The target is a bacterial glutaredoxin family protein.

Target sequence: MRPTVTLYTRVGCLLCAEAESALRRLAARLRFDLSVTDIEADEELHRRFLFEVPVVAVGDRIVAQAPIDIRRLEEDLREALRALD

Starting binder sequence: DERLRRMRVRTRYRNTPQGLRQLISLEVESEDDAVAMRRKIIRWARAQGGTVRFVENLDDVDEPVEPPGPSGLAAANAAPNVEIARVRVRPQ

Backbone model:
């Protein structure tokens, strides 16, 4: 079963767009499903992440959040995904 | 930070002479929270390559428009993003 990696994003977030692009490239290689969630759709997410996006999570665990270092994102994901299995 | 979890957030979108901008109103419980939040907004905007403009009244900013789709906003906003925000302390 493939794990899900969630990207929390919002409109007007250029770094969120960069993170999404990187995560889509990584999804096949690291074998995960990418879920992209707009925080404006949920009031609690909006309040929690408004000035934290982009936020990358595996389950309930935040793996990376702004400022995201794209170079480290792959290694941080590998570690988080290994912890699942 | 528990106190920031009680923050109220409201957003609008407006066309400005500099392009489409998201306007954000935050209501916090204390002046200490307001100072912390303003610093956080500035740091976040700078990470985007942008700046922040703090305003006192969202209704005095240009006419509101419907939110754009993600691709429309990204394409239209090639220059660094300017975040427009109001941070005020909730009346006690």
């Amino acid at each position: 079963m493939r794990p899900t990696v969630t990207l929390y994003t919002r409109v007007g977030c250029l770094l969120c767009a960069e993170a999404e692009s990187a995560l889509r490239r990584l999804a096949a290689r690291l074998r995960f499903d990418l879920s992209v969630t707009d925080i404006e759709a949920d009031e609690e997410l909006h309040r929690r992440f408004l000035f934290e996006v982009p936020v990358v999570a595996v389950g309930d665990r935040i793996v990376a959040q702004a400022p995201i270092d794209i170079r480290r994102l792959e290694e941080d994901l590998r570690e988080a995904l290994r912890a699942l299995d | 930070d528990e106190r920031l979890r009680r923050m109220r957030v409201r957003t609008r979108y407006r066309n400005t002479p500099q392009g489409l901008r998201q306007l954000i109103s935050l209501e916090v419980e204390s002046e200490d929270d307001a100072v912390a939040m303003r610093r956080k907004i500035i740091r976040w905007a700078r990470a985007q390559g942008g700046t922040v403009r703090f305003v006192e009244n969202l209704d005095d900013v240009d006419e509101p428009v419907e939110p754009p789709g993600p691709s429309g906003l990204a394409a239209a906003n090639a220059a660094p993003n300017v975040e427009i925000a109001r941070v005020r302390v909730r009346p006690q």

Every structure here, and every gain, loss or neutral effect, is a computational estimate rather than a measurement.

## Mutant 1

What happens when the starting binder, our first template, takes P68D in a loop and N81Q and E83W in strand 5?

Prediction: The combination is computed to be unfavorable. In the template, N81 hydrogen-bonds to the backbone of target G12, E83 forms a salt bridge with target R10, and P68 makes no stable contact. Tryptophan cannot supply that charge pair, a plausible cost, but the mutant cannot be placed reliably on the target.

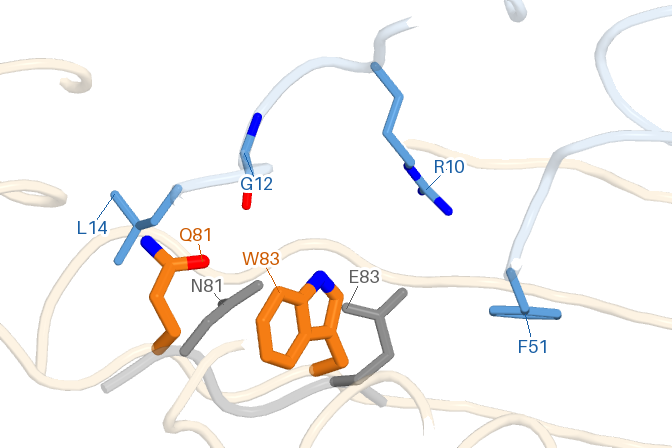
E83W and N81Q near target R10, G12, L14 and F51, with old side chains gray, new ones orange and target residues blue. Throughout, dashed lines are the polar contacts of just the one model drawn; the description keeps to bonds found in a majority of the models.

## Mutant 2

How about Q48M in helix 2, together with E83K?

Prediction: Predicted binding is reduced. Binder Q48 hydrogen-bonds to the backbone of target L14 and L15, which methionine's side chain cannot mimic, and lysine puts a positive charge where glutamate paired with target R10. Either could hurt, though the mutant's binding geometry is uncertain.

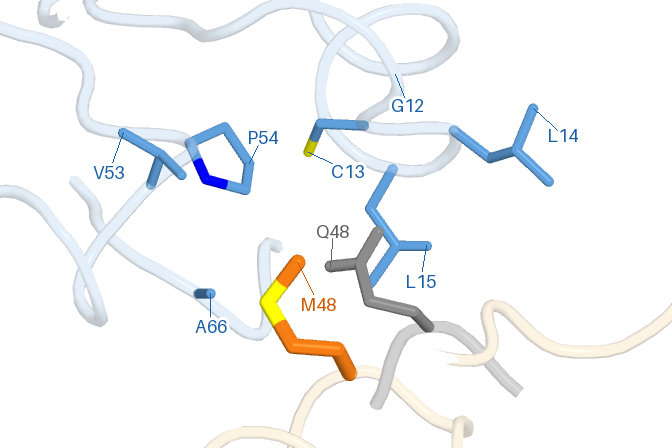
Q48M beside target G12, C13, L14 and L15.

## Mutant 3

Suppose both changes fall in helix 2: what do K40E and Q48F do?

Prediction: This mutant is inferior by the score. Binder K40 lies against target F51 and pairs with target E52, so reversing its charge may cause repulsion. Phenylalanine also lacks the hydrogen-bonding amide of Q48. No dependable model of the complex emerges to test either idea.

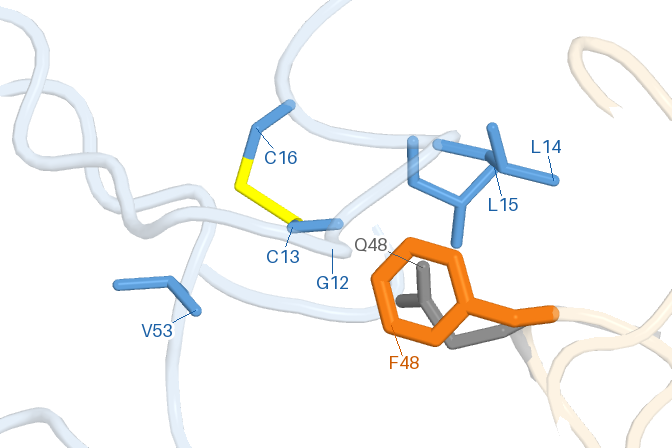
Q48F overlaid on the template's pose, near target C13, L14, L15 and C16.

## Mutant 4

What if two side chains each lose a carbon, through I41V in helix 2 and E83D?

Prediction: The pair is computed to be unfavorable, and the starting design remains the template. Valine may cover target F51 less well than I41 does, and aspartate may struggle to reach target R10. Both are inferences, since the mutant's placement is unresolved.

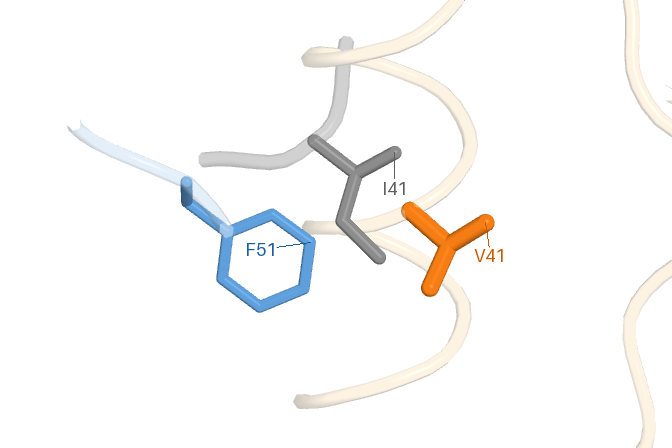
I41V next to target F51.

## Mutant 5

What comes of Y13R in strand 1, I41F in helix 2 and P80N in a loop?

Prediction: Predicted binding is greatly improved, and all three changes enter the template. Binder Y13 touched target V11 and hydrogen-bonded to target E40; R13 makes a salt bridge with that acid. F41 keeps the contact with target F51, now ring against ring, while position 80 has no stable contact either way.

Nearby, binder L4 and T11 gain contacts, V9 moves from target L50 to H46, Q22 loses its bond to target R10, and I24 leaves target F51. The charge pair and aromatic pair are likely contributors, but neither is tested alone here.

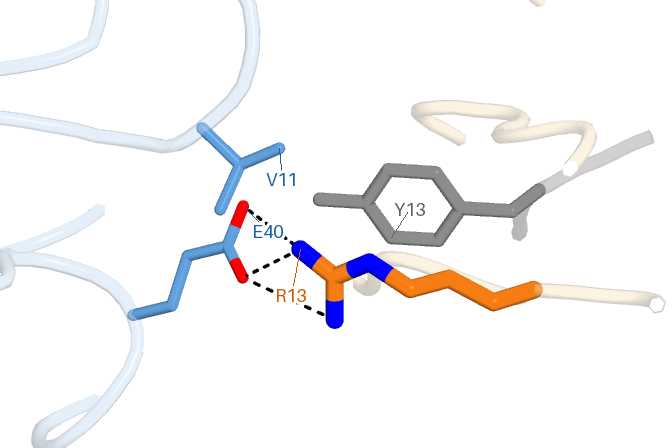
Y13R with target V11 and E40.

## Mutant 6

How does this template respond to A78I in strand 4 and A85L in strand 5?

Prediction: The mutant is superior by the score and becomes the template. Neither alanine engaged the target consistently. Now L85 rests against target F51 and I78 grazes target L14, suggesting that longer nonpolar side chains reach hydrophobic surface a methyl group misses. Binder V9 and I24 regain target L50 and F51 respectively, while binder L4 and T11 lose contacts.

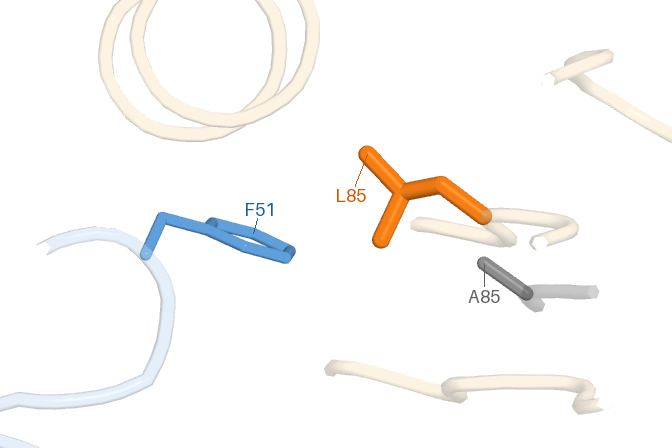
A85L beside target F51.

## Mutant 7

Where do the polar replacements Q48S and E83N lead?

Prediction: They are computed to be strongly unfavorable. Serine still touches target L15 but lacks the hydrogen bonds to the target's L14 and L15 backbone, probably because it is too short. Neutral N83 gives up the salt bridge to target R10, and binder R13 now sits close to that like charge.

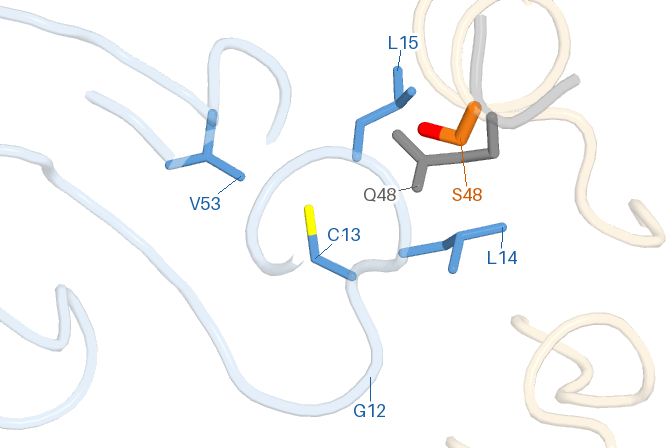
Q48S near target G12, C13, L14 and L15.

## Mutant 8

What would you expect from I24W in strand 2, combined with K40R?

Prediction: Predicted binding is sharply reduced. Binder I24 fits against target L50 and F51, and K40 pairs with target E52. A bulky indole might overcrowd the isoleucine's space, but without a trustworthy bound structure this mutant cannot separate the two changes.

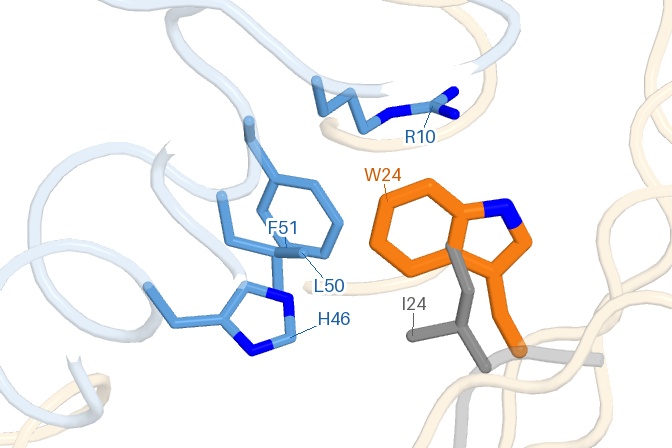
I24W among target R10, H46, L50 and F51.

## Mutant 9

What does R13M do on its own?

Prediction: By the score, it is far inferior. Arginine lies along target V11 and forms a salt bridge with target E40, whereas methionine holds neither. Binder R5 and T51 also lose contacts, though L26 gains one. As a lone change, this suggests that position 13 needs a tip able to engage the target's acid, as well as length.

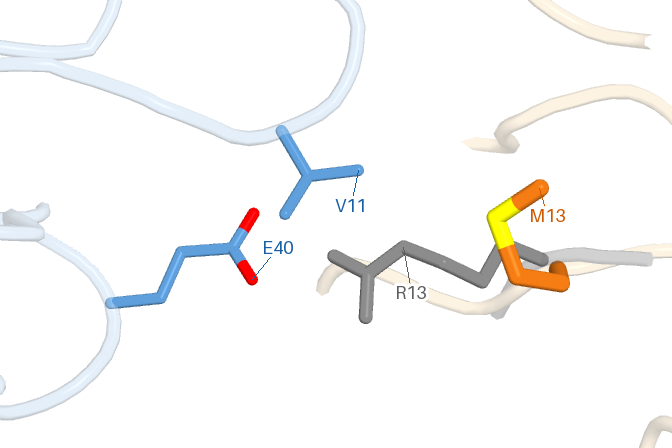
R13M with target V11 and E40.

## Mutant 10

And S25E, a single change in strand 2?

Prediction: It is computed to be highly unfavorable. Neither residue makes a lasting contact with the target, so direct interactions do not explain the result. The effect may be indirect: binder V9, R13 and I24 lose their packing against target L50, V11 and F51 respectively, although binder L4, T11 and F41 gain contacts.

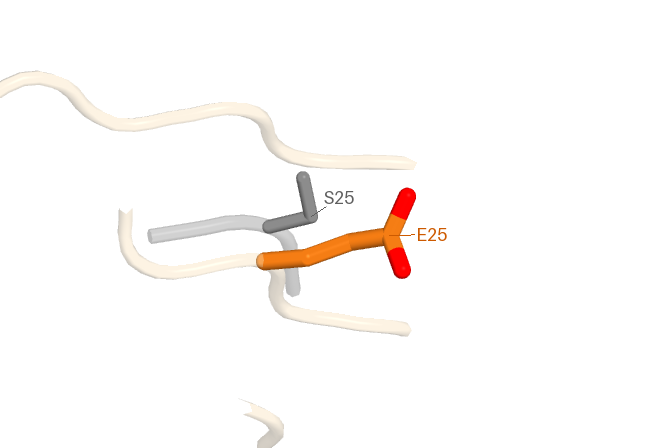
S25E, with no target residue near enough to be drawn.

## Mutant 11

How do R5E in helix 1 and A47Q in helix 2 fare?

Prediction: Predicted binding is essentially unchanged, and neither change is kept. Position 5 trades a backbone hydrogen bond with target R47 for a glancing contact. Q47 retains alanine's contact with target P67 and adds target A66, while binder R43 pairs with target E52. The gains and the loss may cancel.

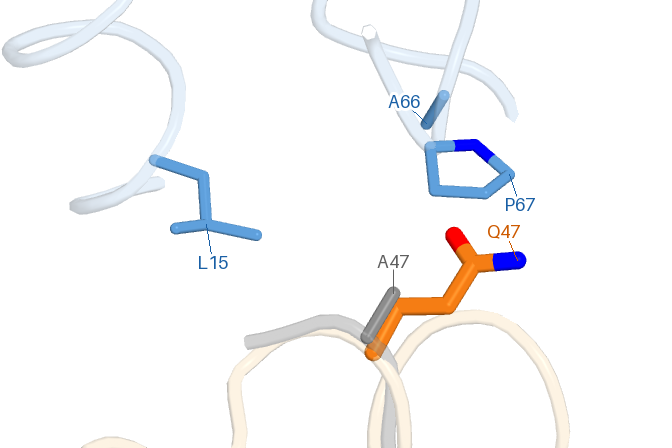
A47Q near target L15, A66 and P67.

## Mutant 12

What follows from removing a methyl group in a loop, with A79G?

Prediction: The change is computed to be favorable and joins the template. Alanine had no stable contact, and glycine only brushes target L14. However, neighboring binder I78 now settles against that leucine as binder T51 leaves it. Glycine's backbone freedom may allow this closer fit.

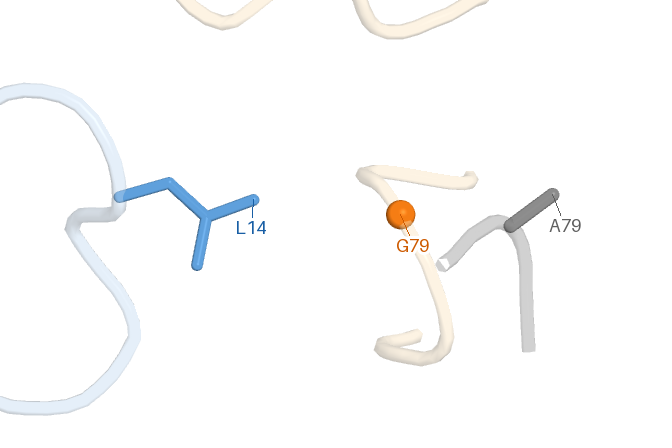
A79G beside target L14.

## Mutant 13

What is the effect of L26I in strand 2 plus E83L?

Prediction: The result is inferior by the score. Binder L26 sits against target L50, which isoleucine hardly reaches, and binder I24 loses that partner too. L83 merely skims target G12, with no salt bridge to target R10, and binder R13 again lies near that positive charge. Looser packing and poorer charge balance may both contribute.

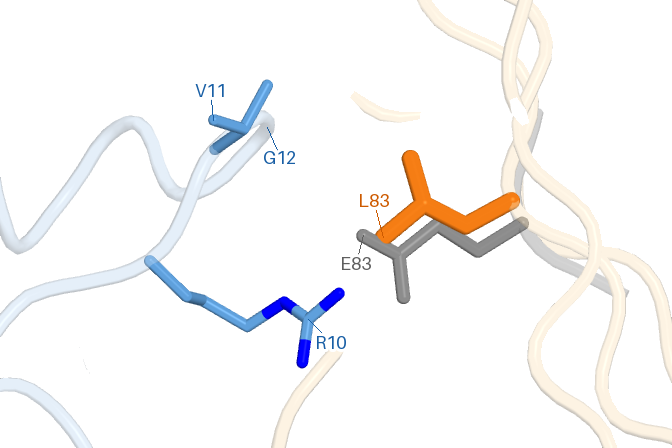
E83L with target R10, V11 and G12.

## Mutant 14

What if R13K and E83W accompany W44Y in helix 2?

Prediction: Together they reduce predicted binding. K13 preserves arginine's contacts with target V11 and E40. Binder W44 touches target R10, C13, F51 and V53 and hydrogen-bonds to the V53 backbone; the smaller tyrosine keeps only the packing with F51 and V53. W83 leans on target R10 and G12 without a salt bridge. The losses at 44 and 83 are the likelier causes, though neither is isolated.

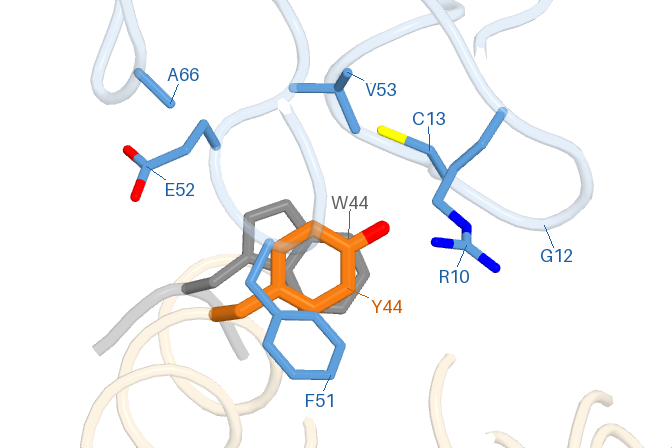
W44Y among target R10, C13, F51 and V53.

## Mutant 15

How does I24L perform alongside L85A, which restores the starting alanine?

Prediction: This pair is computed to be very unfavorable. Both positions lose contact with target F51, although L24 still meets target L50. The binder shifts on the target, and the salt bridge from its K40 to target E52 disappears, along with contacts from binder M7 and Q22. Packing around the target's phenylalanine may help set the whole orientation.

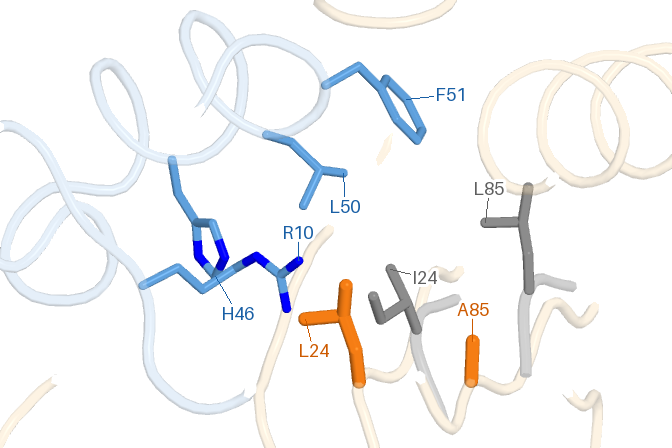
I24L and L85A near target R10, H46, L50 and F51.

## Mutant 16

What does K40R do by itself?

Prediction: It is computed to be about neutral, and the template keeps lysine. Arginine maintains the contact with target F51 but not the salt bridge to target E52, so that bridge appears dispensable here. This also points to I24W as the likelier problem in mutant 8, although that template lacked A79G.

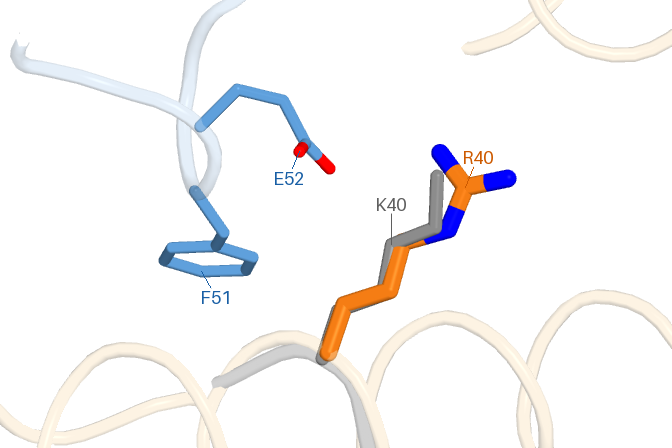
K40R with target F51 and E52.

## What the predictions favor

The best design is mutant 12, which carries Y13R, I41F, A78I, A79G, P80N and A85L. It is far superior to the start by the score, and its interface is modelled with confidence.

Final binder sequence: DERLRRMRVRTRRRNTPQGLRQLISLEVESEDDAVAMRRKFIRWARAQGGTVRFVENLDDVDEPVEPPGPSGLAAANIGNNVEILRVRVRPQ

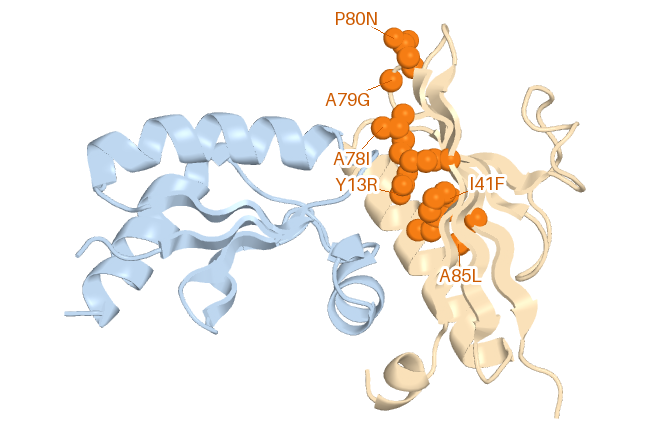
The final complex, with the target pale blue, the binder pale orange and side chains that differ from the start as orange spheres.

The predictions favor a hydrophobic cradle for target L50 and F51, built from binder I24, L26, M37, F41, W44 and L85. They also favor I78 against target L14, with glycine beside it at 79. Around this core, they prefer complementary charges: arginine at 13 for target E40, and glutamate at 83 for target R10. The indole of binder W44 and the amide of Q48 supply hydrogen bonds to the target's backbone.

Every mutant replacing binder Q48 or E83 fares worse, though always in company with other changes. The predictions also argue against methionine at 13, glutamate at 25, and combinations that thin or probably crowd the packing around target F51. They tolerate K40R, and R5E with A47Q, without any gain.